# Changing a nanobody's interface with a Carnobacterium DUF1033 protein

The target was a DUF1033 domain-containing protein from Carnobacterium, possibly just one domain of it. Its site combined an aromatic-rich helix with neighbouring strands and loops.

Target sequence: MFQVIELQGEYEPWWFFDDWKEQISQIKTFEIFDEALIDYQKKFELLYNEFPSYQTKKQYLAAFWDDEQNEYCPECEDDIQLFHSVMLLKEYNVIE

Starting nanobody: QVQLVESGGGSVQAGGSLRLSCAASGRTSELDHMAWFRQAPGKERENVAVIFLTVGLTYYAESVKGRFTISRDNAKNTVYLQMNSLKPEDTAVYYCAAGESDVAYNRNKDDSDYWGQGTQVTVSS

Backbone model:
Amino acid sequence: MFQVIELQGEYEPWWFFDDWKEQISQIKTFEIFDEALIDYQKKFELLYNEFPSYQTKKQYLAAFWDDEQNEYCPECEDDIQLFHSVMLLKEYNVIE
Amino acid sequence: QVQLVESGGGSVQAGGSLRLSCAASGRTSELDHMAWFRQAPGKERENVAVIFLTVGLTYYAESVKGRFTISRDNAKNTVYLQMNSLKPEDTAVYYCAAGESDVAYNRNKDDSDYWGQGTQVTVSS
């Protein structure tokens, strides 16, 4: 099973901190990789068109942001960058 | 560490076609994307098309969408730009560019890691 996962939150998706699932806004599950890849590509393209900054990691991990779209973090007493991300995973694991 | 060499530029009448090539050599295994930029006289350099090598997505600037096609030949580490229905406003120096995985980019900036020397495309009325 393949998962295409959309996230948004305080950090890029590839860190997998203990609470990373709290950033998830949508999960779609596919039996067939090519169908999952098409869904991942569609989401990637939407984010690429909406946000000017991005970073990718091999394989199929991407974070997008706008330097002007920050959230205030009261605990930090500072603004933090908001990331909009998409991942394609296999059995909830990074694909190598 | 990566060298990019463009070829295929030249002169053509409006409505014609040209095909640009960009051969990548060196440590190409970490490349995330390759792209074409162009710079017309007196204007800032602008992104024309991008191909994401792992995800397989292509992107086009609105001004060239439907007329230009970016593609690749993985066996030769070569990326192509097929330019059809050319207009005088497409006249520019065209640059091949590339970026690596694990590096942050901003598409409103020409912040790619590697750049070719450029090839002139001239479209006459």

Structures and effects on binding were all computed, not measured. Numbering is sequential along each chain. Each candidate was compared with the parent sequence, meaning the best nanobody so far.

## S29K+R107A

In the binder, CDR1's S29 hydrogen-bonded through its backbone to target K58, while CDR3's R107 lay against target Y48, N49 and P52, bonding to their backbones. The pair was predicted to impair binding. K29 kept its bond, but A107 lost those to Y48 and N49, the likely cost.

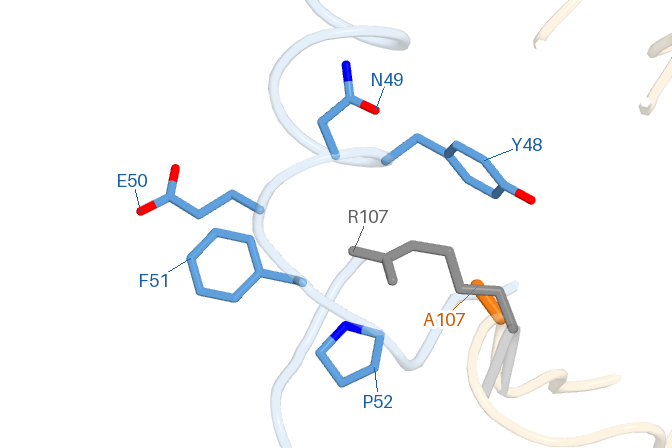
R107A beside target Y48 to P52, with the old side chain gray, the new orange and the target blue. In every panel, a dashed line is a polar contact in that particular model; the discussion ignores those that don't recur across predictions.

## S101D+D102N

In CDR3, S101 bonded to the target backbone at T56 and K58, and D102 formed a salt bridge with target K57. Predicted binding stayed about level. New hydrogen bonds to target Q55 and K57 may have offset the lost bridge.

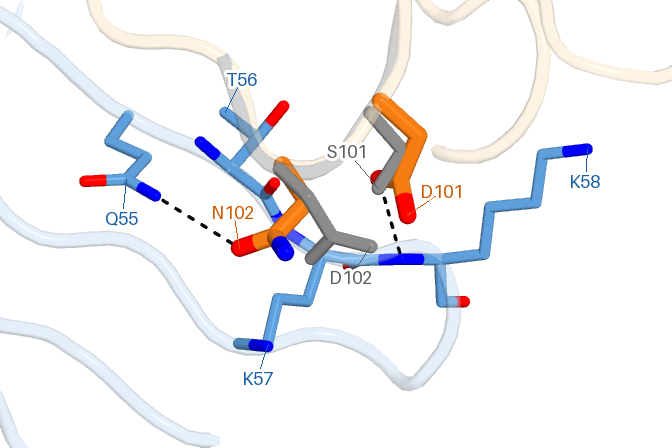
S101D+D102N with target Q55 to K58.

## N106Y+N108Q

CDR3's N106 touched target P52 and hydrogen-bonded to S53, while its neighbour N108 grazed P52. Modelled binding was impaired. Q108 settled against the proline, but Y106 met S53 without a hydrogen bond, suggesting that bulk could not replace it.

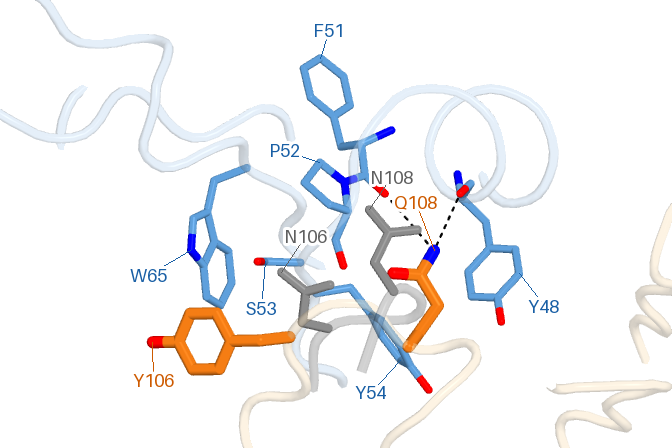
N106Y+N108Q near target P52 and S53.

## Y105F+N106S

Next to N106, binder Y105 rested on target Y54 and paired with its backbone. These changes were predicted to impair binding. F105 preserved both interactions, whereas S106 hardly reached target P52 and S53, making serine the likelier cause.

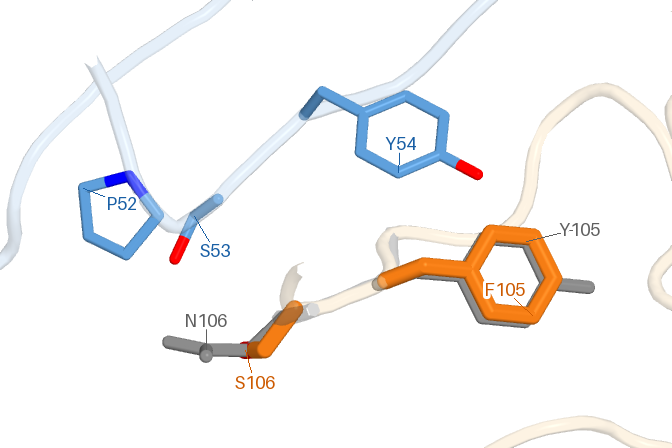
Y105F+N106S with target P52, S53 and Y54.

## S29V+F52G

Binder S29 bonded to target K58, and CDR2's F52 sat among target F44, Y48 and Y54. The prediction was impaired binding. Neither replacement held a steady contact, and nearby CDR2 packing loosened, probably because glycine left the aromatic patch uncovered.

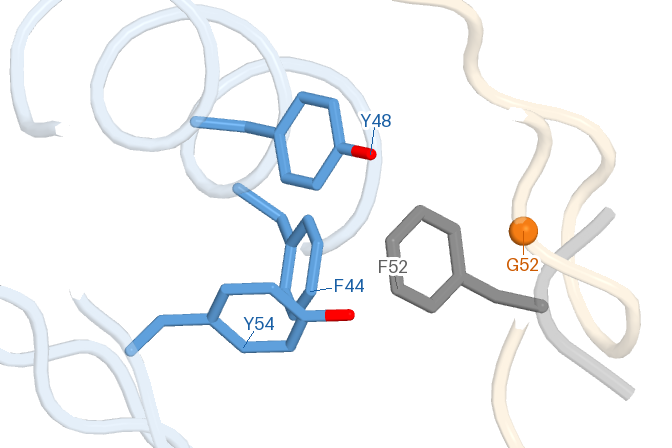
F52G with target F44, Y48 and Y54.

## A104V+R107I

CDR3's A104 touched target Q55 and W65, while R107 bonded to the end of the target helix. This candidate was predicted to impair binding. Both replacements packed against the target, but isoleucine's side chain cannot donate hydrogen bonds, a plausible explanation.

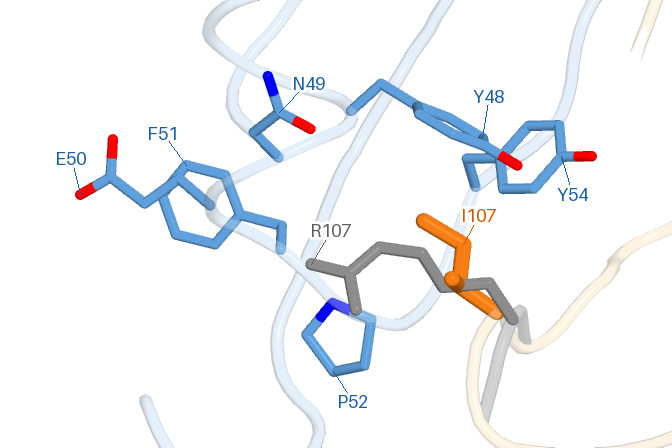
R107I near target Y48, N49, P52 and Y54.

## Y105M+R107Y

Binder Y105 and R107 made backbone pairs with target Y54 and P52, respectively. Computed binding was severely impaired. M105 only brushed target Q55, and Y107 took over the Y54 pairing, suggesting that CDR3 had slipped out of register.

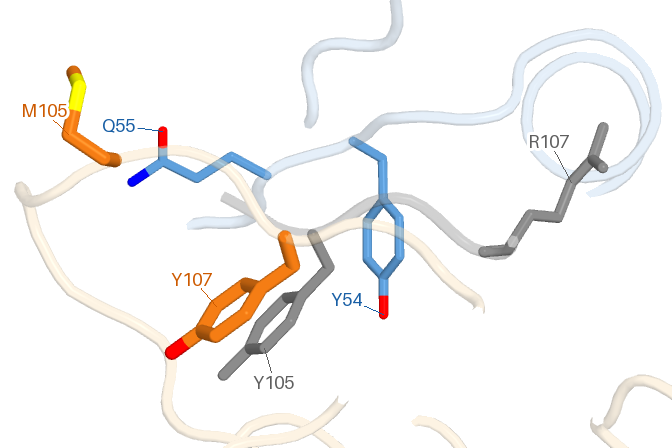
Y105M+R107Y near target Y54 and Q55, with the old binder laid onto the new pose.

## V55I+V103F

CDR2's V55 touched target Y40 and made a backbone bond to Q41; CDR3's V103 skimmed target Y54 and Q55. The changes were predicted to improve binding and entered the parent sequence. I55 additionally reached target L37, F44 and Y60, while F103 remained peripheral. Fuller hydrophobic packing may explain the gain, though neither change was tested alone.

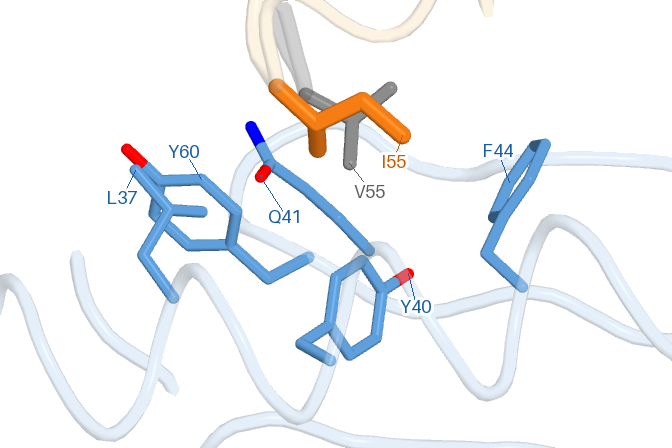
V55I among target L37, Y40, Q41, F44 and Y60.

## G56D+S101H

Binder G56 grazed target Q41, and S101 now only skimmed target T56 to K58. Predicted binding improved, so both changes were carried forward. D56 stayed marginal, while H101 hydrogen-bonded to T56 and leaned on K58. Histidine's longer reach may have helped, but its effect was not isolated.

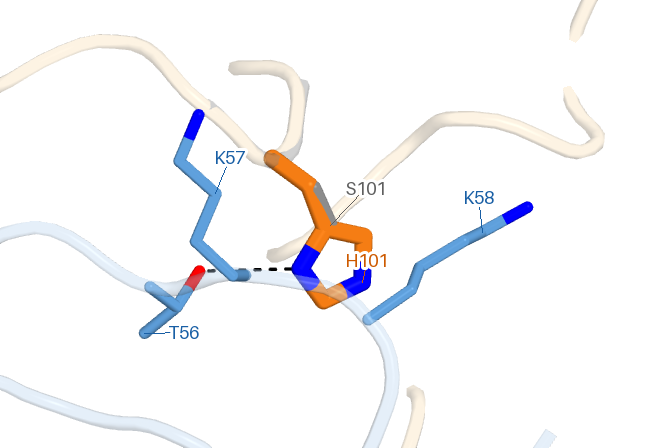
S101H with target T56, K57 and K58.

## V50Y+R107K

CDR2's V50 scarcely met target Y48, while R107 held the target helix end. Binding was predicted to be impaired. Y50 added little, and K107 kept the hydrogen bonds but lost packing against target N49. That small difference does not clearly explain the result.

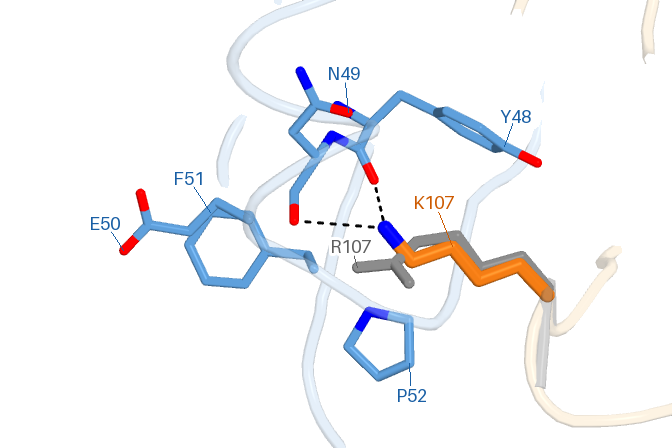
R107K beside target Y48 to P52.

## T58Q+D102E

Binder T58 brushed target E45, and D102 bridged to target K57. Modelled binding hardly moved. Q58 stayed peripheral; E102 lost the salt bridge but retained backbone bonds to target Q55 and T56, suggesting that the bridge was dispensable.

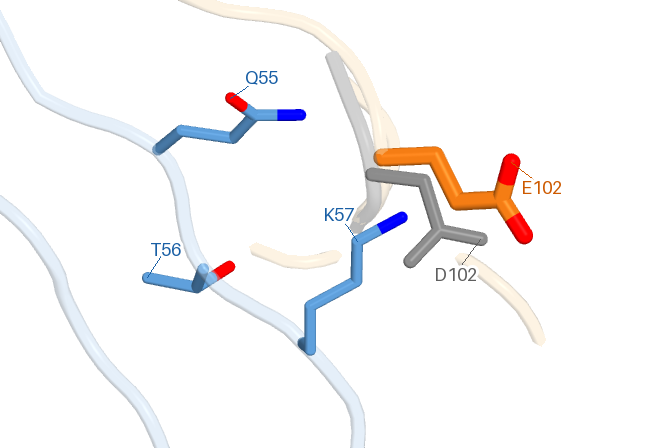
D102E with target Q55, T56 and K57.

## I55S+A104W

Binder I55 filled the target's hydrophobic patch around Y40, and A104 touched target W65. The pair was predicted to impair binding greatly. S55 kept only its backbone bond, and although W104 gained contact with target Q55, hydrogen bonds elsewhere disappeared. Lost packing and tryptophan's bulk could both have contributed.

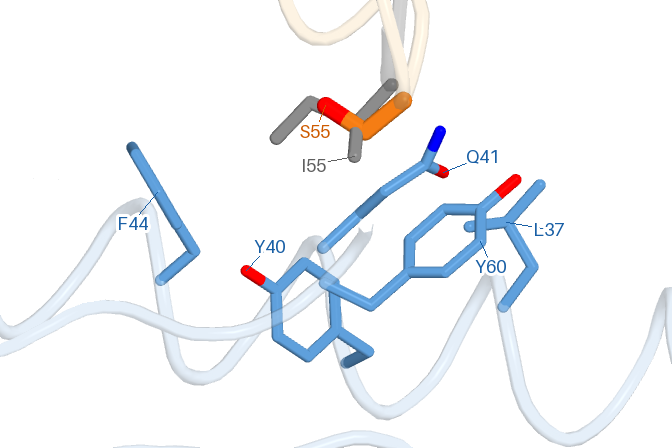
I55S among target L37, Y40, Q41, F44 and Y60.

## E30L+N108S

CDR1's E30 now formed a salt bridge with target K58, while binder N108 grazed target P52. Computed binding was essentially unchanged. L30 lost steady contact and S108 remained marginal; the bridge perhaps offered little because water competes for charged groups.

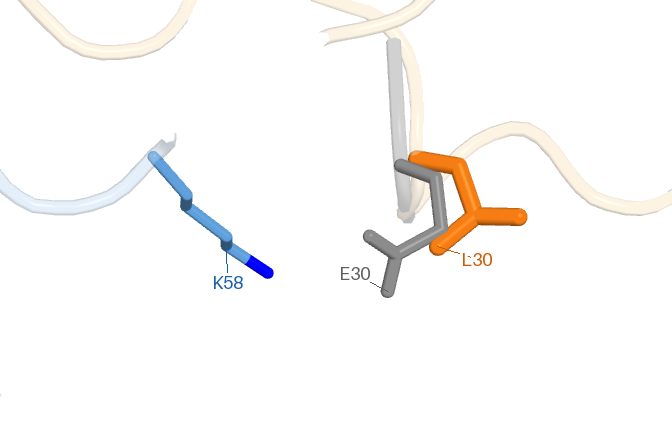
E30L with target K58.

## L57F+Y59H

In CDR2, L57 lay against target F44 and E45, and Y59 against target Y48. The prediction was comparable binding, leaving the parent sequence in place. F57 also reached Y48 and H59 bonded to target N49, apparently an equivalent way to cover the helix.

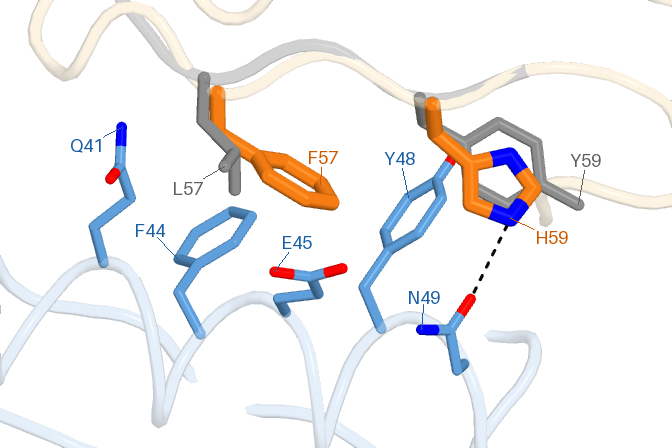
L57F+Y59H along target F44, E45, Y48 and N49.

## E30G+R107D

Binder E30 paired with target K58, and R107 bonded to the target backbone at Y48 and N49. Replacing them was predicted to impair binding. All those interactions vanished. Aspartate probably suited the helix end poorly, since exposed carbonyls favor donors and positive charge.

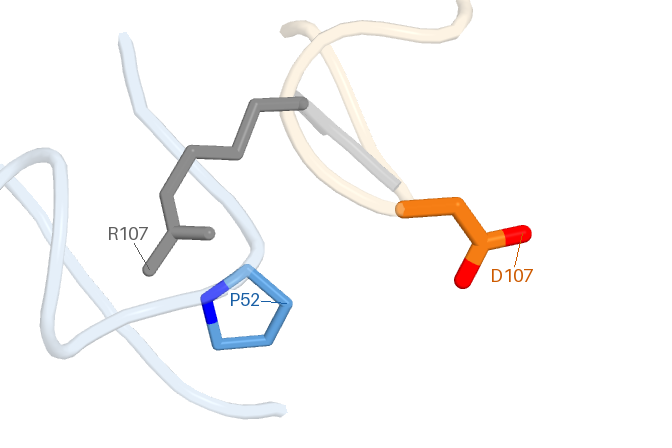
R107D near target P52, with the old binder laid onto the new pose.

## D56G+A104N

Binder D56 barely reached target Q41, and A104 rested on target W65. This candidate, which restored G56, was predicted to improve binding and became the parent sequence. Contacts at both positions stayed similar, but binder L57, Y59 and H101 gained interactions with target Q41, N49 and T56, respectively. A subtle repositioning is possible, though the cause is unclear.

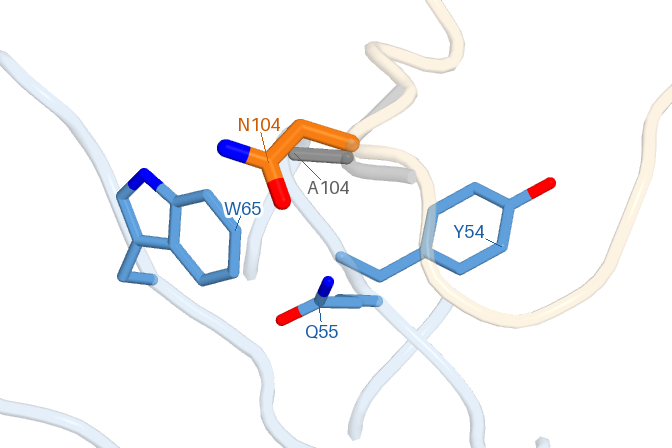
A104N with target Y54, Q55 and W65.

## F52K+D102Q

Binder F52 occupied the target's aromatic patch, and D102 engaged target Q55 to K57. Predicted binding was drastically impaired. The nanobody could not be placed reliably, so its contacts are unknown; burying lysine among aromatic rings was one plausible problem.

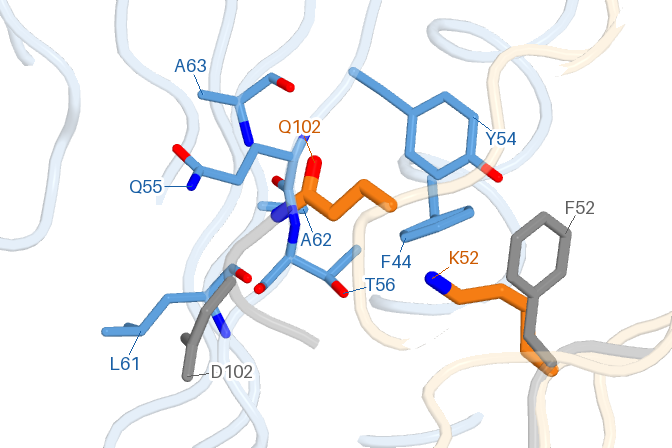
F52K+D102Q near target F44 and Y54 to T56, with the variant laid onto the earlier design's pose.

## L57Q+Y105V

Binder L57 covered target Q41, F44 and E45, while Y105 lay on target Y54. The changes were predicted to impair binding sharply. Q57 bonded to E45 but left F44; V105 kept its Y54 contacts with a smaller side chain. Reduced nonpolar coverage at either position may have been responsible.

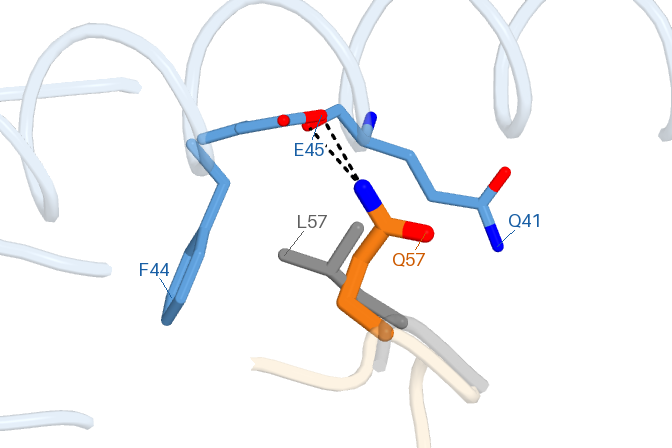
L57Q with target Q41, F44 and E45.

## V55I+S101H+V103F+A104N

The best design carried these four changes and was predicted to bind far better than the starting nanobody.

Final sequence: QVQLVESGGGSVQAGGSLRLSCAASGRTSELDHMAWFRQAPGKERENVAVIFLTIGLTYYAESVKGRFTISRDNAKNTVYLQMNSLKPEDTAVYYCAAGEHDFNYNRNKDDSDYWGQGTQVTVSS

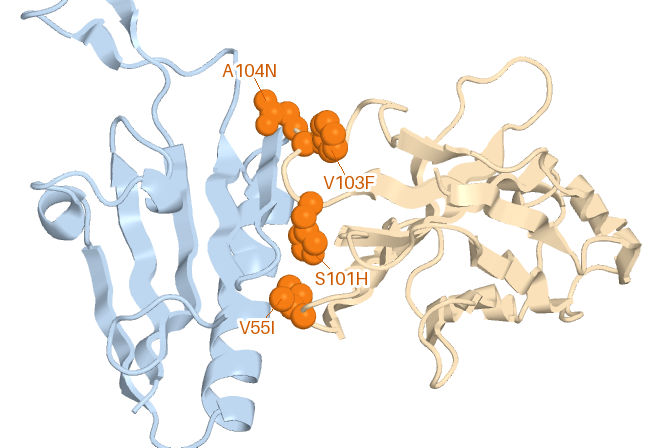
The final complex, with the target pale blue, the binder pale orange and side chains differing from the start as orange spheres.

## What this target wants

The predictions favored hydrophobic CDR2 side chains against the target helix: phenylalanine at binder position 52, isoleucine at 55, and leucine or phenylalanine at 57. In CDR3, they favored Y105 paired with the target strand, N106 bonding to target S53, and R107 capping the helix. H101, F103 and N104 accompanied gains, though always alongside another change.

Salt bridges from binder positions 30 and 102 looked replaceable. The predictions argued against tiny or polar residues at 52, 55 and 57, against shifting the CDR3 backbone pairing, and against replacing R107, even with lysine.